The target is a DUF4031 domain-containing protein, and the sequence used here may be a single domain of it. The site draws on strands, loops and a helical stretch, mixing aromatic and aliphatic side chains with charged ones. The binder is a nanobody of 118 residues.

Target sequence: MTVYIDPPTWPGHGRMWSHLVSDVSFEELHAFAARIGCPPRAFERDHYDVPEAHYADAVRAGAKEVGSKEIVRRITAAGLRRPKGRPAPSLPASTAPSASV

Starting nanobody: QVQLQESGGGLVQAGGSLRLSCAASAADFRLYSVGWYRQAPGKERAAAAAADSDGSTYAADSVKGRFTISRDNAKNTVYLQMNSLKPEDTAVYYCAAHHRSDPFMAYWGQGTQVTVSS

Backbone model:
């Protein structure tokens, strides 16, 4: 079981937040989050948002403290990264413009 | 890509005041949360104050009542008014900006030194 958390340095809604992830599965992540009392609404595609006030609880429950770049690397390598996407640019059909822009 | 430039640091006596500025090069600045972080010698970097894109603010307990954060979206700038400064406020102060749509990406300034002498 490998669950990771970054420091609570991400501002939002007047609070500071951490990201809680698993590099194994979303099932592991949901089970861990439930154990530490994270509400289901705190889940955002590939992580839970954990407020600063509950950061120590997550670490005590076994989450490994890592940096945010390491979180992204690990969940990407595990195939679990689900970024907020901007819409992909539309591709022209088979006739891409030849002019440099 | 967002570039941030801090200014306003310096040497000040305990009880004094400083005003830090963080100027940002971002077209959609109003969609960023901007925070001030500080790192004292031998310590980890910690959040001091932040101004969210929705107008809410955060201040760490150690600075509440003494530091006031404000933002001017027209000037792409966030300010930290630091009053009643103490020697333990001595640190390098960094601003960092985070776009609401990218939860893992922050842009950092280079830092400005604040030194509070007793």
């Amino acid at each position: 079981m490998t669950v990771y958390i970054d420091p609570p340095t991400w501002p939002g809604h007047g609070r500071m937040w951490s990201h809680l992830v698993s590099d194994v599965s979303f099932e592991e992540l949901h089970a861990f989050a439930a154990r530490i009392g994270c509400p289901p609404r705190a889940f955002e595609r590939d992580h839970y948002d954990v407020p600063e006030a509950h950061y120590a609880d997550a670490v005590r429950a076994g989450a490994k403290e890592v940096g945010s770049k390491e979180i992204v690397r690990r969940i990407t390598a595990a195939g679990l990264r689900r970024p907020k996407g901007r819409p992909a640019p539309s591709l022209p059909a088979s006739t891409a413009p030849s002019a440099s822009v | 890509q967002v570039q941030l430039q801090e200014s306003g640091g310096g040497l000040v006596q305990a009880g004094g005041s400083l005003r830090l500025s963080c100027a940002a090069s971002a077209a959609d600045f109003r969609l960023y949360s901007v925070g001030w972080y500080r790192q004292a010698p031998g310590k980890e970097r910690a959040a001091a104050a932040a101004a969210d894109s929705d107008g809410s603010t955060y201040a760490a307990d150690s600075v509440k009542g003494r530091f006031t954060i404000s933002r001017d979206n027209a000037k792409n700038t966030v300010y930290l008014q630091m009053n009643s400064l103490k020697p333990e406020d001595t640190a390098v102060y960094y601003c960092a900006a985070h776009h609401r749509s990218d939860p893992f990406m922050a842009y950092w300034g280079q830092g400005t030194q604040v030194t509070v002498s007793s």

Every structure and binding outcome here is computed, and none is measured. Numbering is sequential along each chain, with no antibody scheme applied.

In the starting model, the nanobody's CDR2 lies along target P11 to M16, and its framework Y37 hydrogen-bonds to the backbone of target T9. In CDR3, H98 and A106 rest on target W10, while F104 sits among target H19, H47, I71, V72 and R81. All mutations are in the binder.

Step 1 makes D54S in CDR2 and S101N in CDR3, and the pair is predicted to improve binding. Binder S101 only grazes target K84, whereas the longer asparagine packs against it. Position 54 gives up a faint contact with target H13. Elsewhere, binder A47 leaves target M16, and binder S56 and Y58 lose their hydrogen bonds to the target's G14 backbone and E52. The new packing may outweigh these losses, but neither mutation is tested alone. Both go forward in the running best.

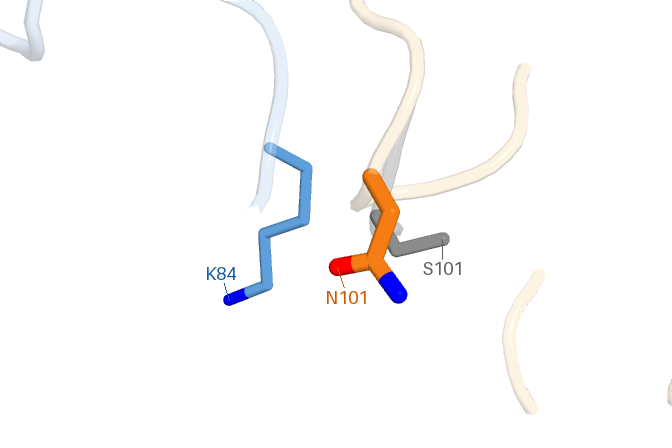
S101N beside target K84, with the old side chain in gray, the new one in orange and the target in blue. Here and below, any dashes link polar atoms that lie close in one sampled model; only those that persist from model to model count as bonds in the text.

Step 2 combines H98F and F104Y in CDR3, and predicted binding is essentially unchanged. Phenylalanine at 98 covers target W10 and P11 as histidine does. Tyrosine at 104 keeps the ring's contacts, reaches target D46 and I75, and hydrogen-bonds to target D46 and H47. These additions bring no clear benefit here, and the running best stands.

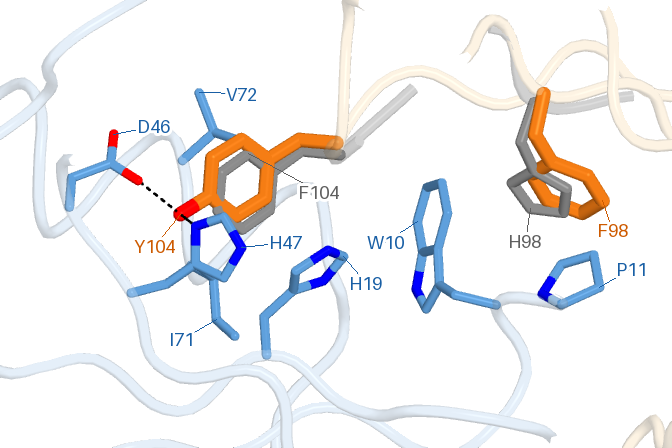
F104Y and H98F with target W10, P11, H19, D46, H47, I71 and V72.

Step 3, Y58I in CDR2 with R100E in CDR3, is expected to reduce affinity sharply. Binder Y58 lies across target G14, R15 and M16, while binder R100 has no stable partner. The variant cannot be placed reliably, so its contacts are unknown. Losing the flat ring, reversing the charge or both could be responsible, and the pair is dropped.

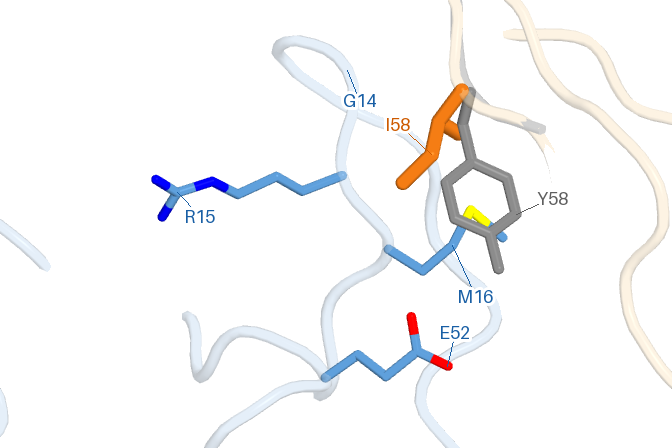
Y58I laid onto the earlier design's pose, with target G14, R15, M16 and E52.

With H99M in CDR3, step 4, predicted binding is reduced. Neither side chain holds a contact with the target, but binder N101 comes away from target K84. This suggests an indirect effect through the shape of the loop. The histidine stays.

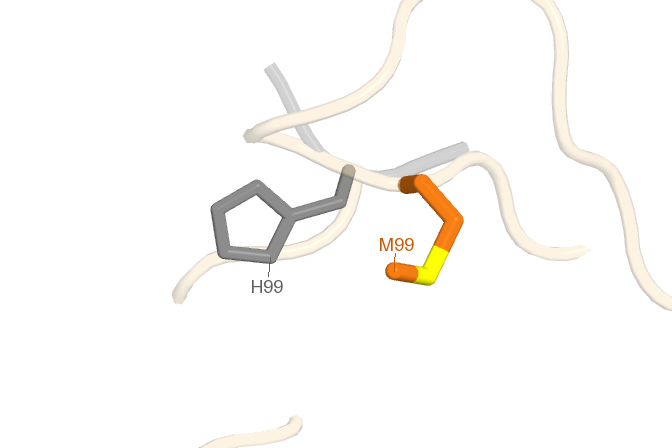
H99M, with no target residue close enough to draw.

Step 5 brings V34M in CDR1 and S53P in CDR2 together with H98F and F104Y, a set that is expected to enhance affinity. Binder F98 again covers target W10 and P11, and binder Y104 again adds packing with target D46 and I75 and hydrogen bonds to D46 and H47. Binder P103 stops packing against target H19.

Only V34M and S53P separate this variant from that of step 2, yet neither position engages the target before or after. They may settle the loops, since proline restricts the backbone and methionine can fill internal space. Whether they would help without the aromatic changes is untested. All four mutations join the running best.

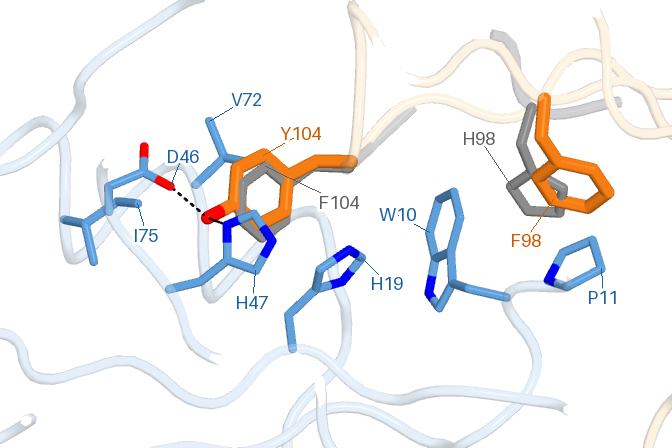
F104Y and H98F with target W10, P11, H19, D46, H47, V72 and I75.

Step 6 is R100K in CDR3, which is predicted to impair binding severely. In the running best, binder R100 sits near the like charge of target K84. The lysine makes no lasting contact, and the nanobody shifts on the target. Because the positive charge is kept, arginine's shape or hydrogen bonding may be what supports the loop, though the contacts do not show this. Arginine is retained.

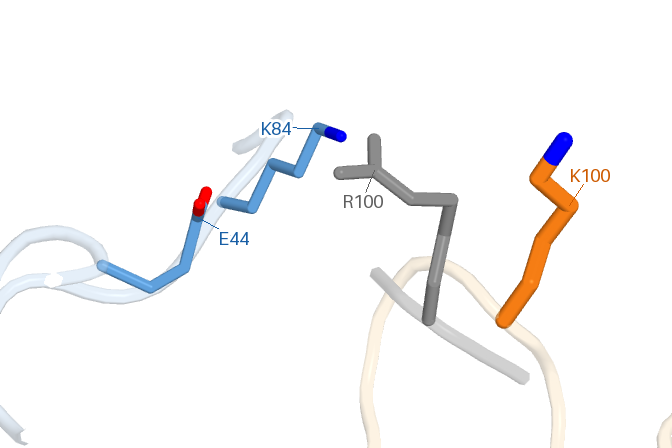
R100K with target E44 and K84.

Step 7 pairs Y58Q in CDR2 with F98Y in CDR3, and predicted binding is greatly reduced. No dependable model of the complex emerges. Glutamine removes the ring that covers target G14 to M16, and tyrosine adds a hydroxyl to the ring against target W10 and P11. Either could disturb the packing, and neither is kept.

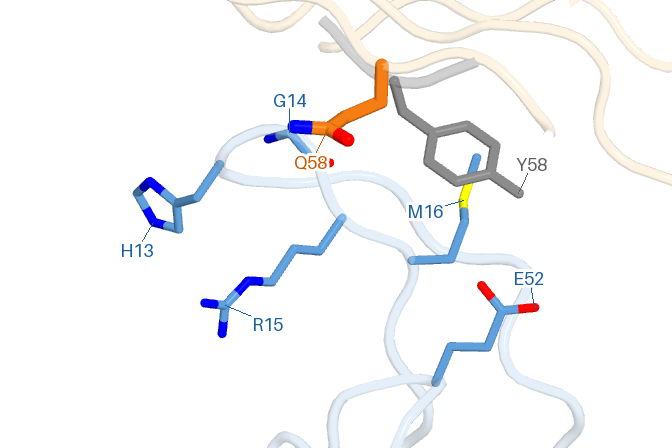
Y58Q laid onto the earlier design's pose, with target H13, G14, R15, M16 and E52.

In step 8, the CDR3 mutations N101S and M105G are expected to reduce affinity by a wide margin. Beforehand, binder N101 leans on target K84 and binder M105 just brushes target W10; afterwards the nanobody's placement is uncertain. The starting design docks with serine at 101, so suspicion leans toward glycine loosening the loop, although its effect is not isolated. Both are discarded.

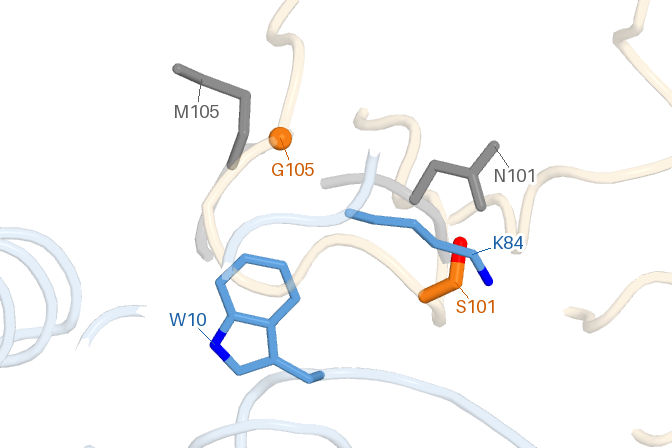
N101S and M105G with target W10 and K84.

Step 9 makes S56D and Y58L in CDR2 along with F98W and N101T in CDR3, and is predicted to impair binding heavily. The replaced residues meet target H13, G14 to M16, W10 and P11, and K84, respectively. With so much of the interface altered and no trustworthy pose, the loss cannot be traced to one mutation. The running best is unchanged.

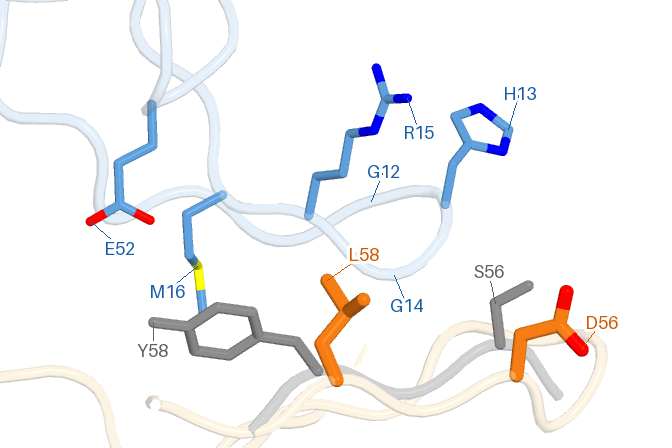
Y58L and S56D laid onto the earlier design's pose, with target G12 to M16 and E52.

Step 10 introduces D102R in CDR3, and predicted binding is improved. Neither aspartate nor arginine has a steady partner on the target, and binder P103 loses its backbone hydrogen bond to target H19, so the contacts do not explain the gain. A change in loop conformation or longer-range electrostatics is possible. D102R enters the running best.

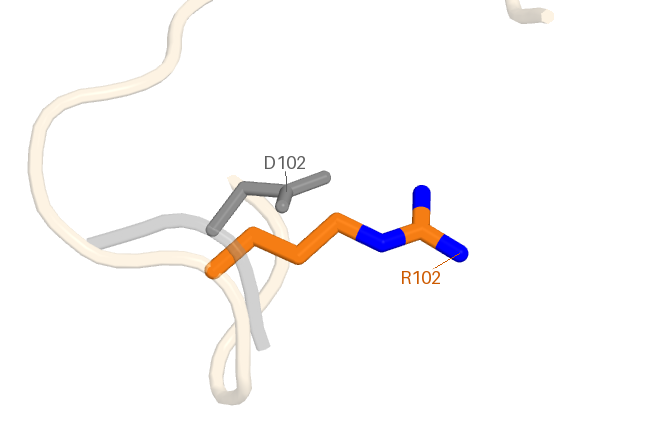
D102R, with no target residue near enough to show.

Y104K in CDR3, step 11, is expected to reduce affinity drastically. The tyrosine fills a pocket lined by target H19, D46, H47, I71, V72, I75 and R81, hydrogen-bonding to D46 and H47. The lysine variant has no reliable pose. Although lysine could in principle pair with target D46, it probably fills the pocket less well than a ring and would bring positive charge toward target R81. Tyrosine stays.

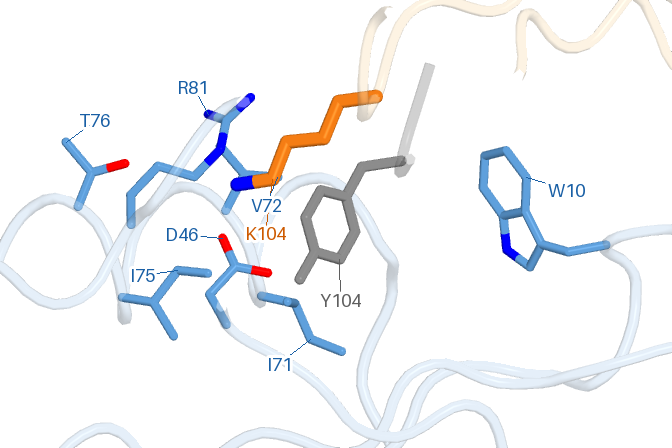
Y104K laid onto the earlier design's pose, with target W10, D46, I71, V72, I75, T76 and R81.

Step 12 joins Y58R in CDR2 to Y104F in CDR3, and predicted binding is much reduced, with no convincing placement of the nanobody. Phenylalanine lacks the hydroxyl suited to target D46 and H47, while arginine would put a like charge beside target R15. Earlier designs dock with F104, which makes Y58R the likelier cause, but this step cannot separate them. Neither goes forward.

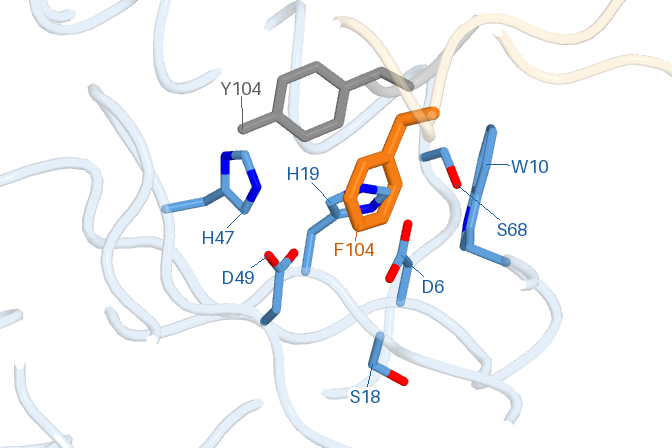
Y104F laid onto the earlier design's pose, with target D6, W10, S18, H19, H47, D49 and S68.

Step 13, S33I in CDR1, is predicted to impair binding strongly. Serine only skims target P11, whereas isoleucine packs against it, so closer contact accompanies a poorer result. The branched side chain may crowd its neighbors or remove a useful role of the serine hydroxyl. The mutation is set aside.

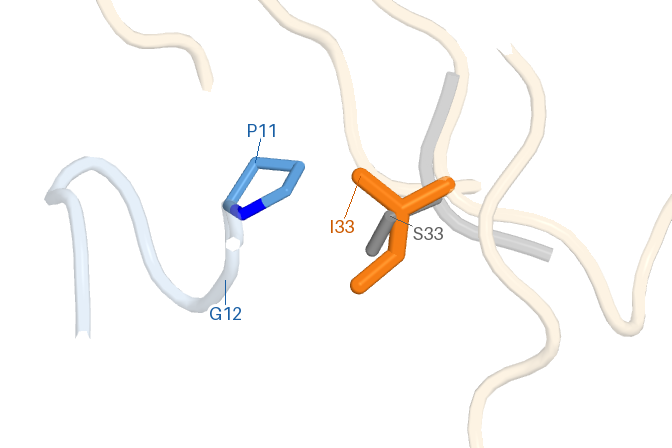
S33I with target P11 and G12.

Step 14 tests F98W alone in CDR3, and it is expected to reduce affinity greatly. Phenylalanine fits against target W10 and P11, but with tryptophan the complex cannot be modelled with confidence. Histidine and phenylalanine are both accommodated here, so the fused rings are probably too bulky. Binder F98 remains.

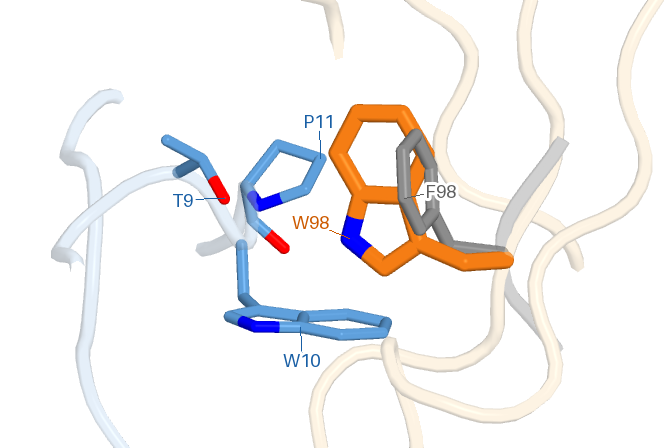
F98W laid onto the earlier design's pose, with target T9, W10 and P11.

Step 15 spreads S33A, Y58T, N101Q and Y104H across the three CDRs, and predicted binding is sharply reduced. In the running best, S33 lightly touches target P11, Y58 covers target G14 to M16, N101 packs against and hydrogen-bonds to target K84, and Y104 fills the pocket. The variant gives no credible pose. Shrinking both tyrosines is a plausible cause, but any of the mutations could contribute, and none is adopted.

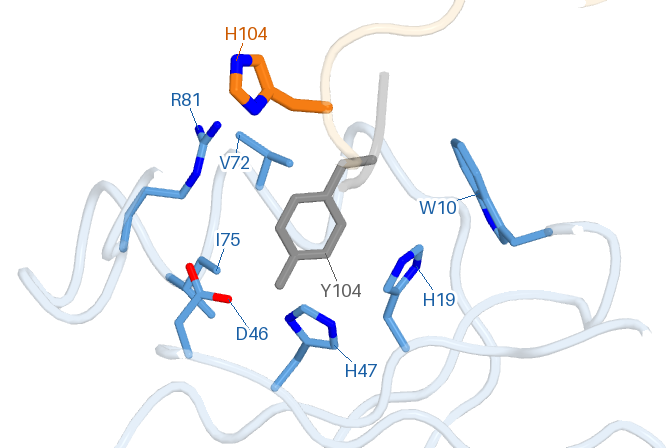
Y104H laid onto the earlier design's pose, with target W10, H19, D46, H47, V72, I75 and R81.

Step 16 makes S33G in CDR1 and is predicted to impair binding severely. Glycine grazes target P11 as serine does, while binder Y37 gains packing with target T9 and M16, and binder A50 with target M16. These contacts do not account for the loss, which may come from a looser backbone or the missing hydroxyl. Serine is kept.

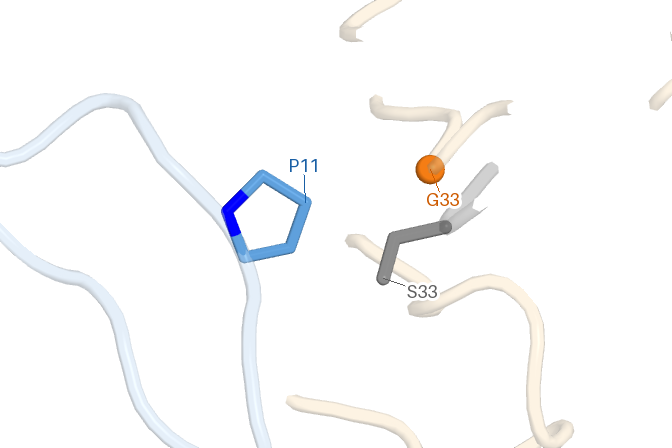
S33G with target P11.

The best design overall is the one from step 10, carrying V34M, S53P, D54S, H98F, S101N, D102R and F104Y. Its predicted binding is greatly improved over the start, and its modelled interface is moderately confident.

Final nanobody: QVQLQESGGGLVQAGGSLRLSCAASAADFRLYSMGWYRQAPGKERAAAAAADPSGSTYAADSVKGRFTISRDNAKNTVYLQMNSLKPEDTAVYYCAAFHRNRPYMAYWGQGTQVTVSS

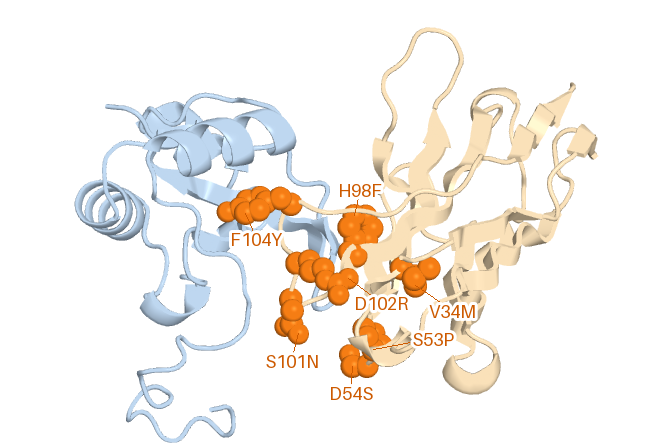
The whole final complex, with the target in pale blue, the binder in pale orange and the side chains that differ from the start as orange spheres.

The predictions favor a binder built around aromatic side chains at 58, 98 and 104. Tyrosine at 104 offers a ring to the pocket around target I71, V72 and I75 and hydrogen bonds to target D46 and H47, although its advantage over phenylalanine is never isolated. Position 98 suits a single ring such as phenylalanine against target W10 and P11. Position 58 appears to want tyrosine across target G14 to M16: every variant that replaces it fares far worse, though always with other mutations present.

Around these, the favored design has asparagine at 101 for target K84, Y37 for the backbone of target T9, and D52 and S56 along target H13. Small nonpolar binder residues complete the surface, with A47, A50, P103 and A106 meeting target M16, P11, H47 and W10, respectively. Binder positions with little direct contact matter too, and the predictions prefer S33, H99, R100 and R102, along with M34 and P53 as a pair.

The single mutations to avoid, on these predictions, are Y104K, F98W, S33I, S33G, R100K and, less severely, H99M, while M105G is suspect. Added contact alone is a poor guide on this target, because it can accompany improved, unchanged or reduced predicted binding.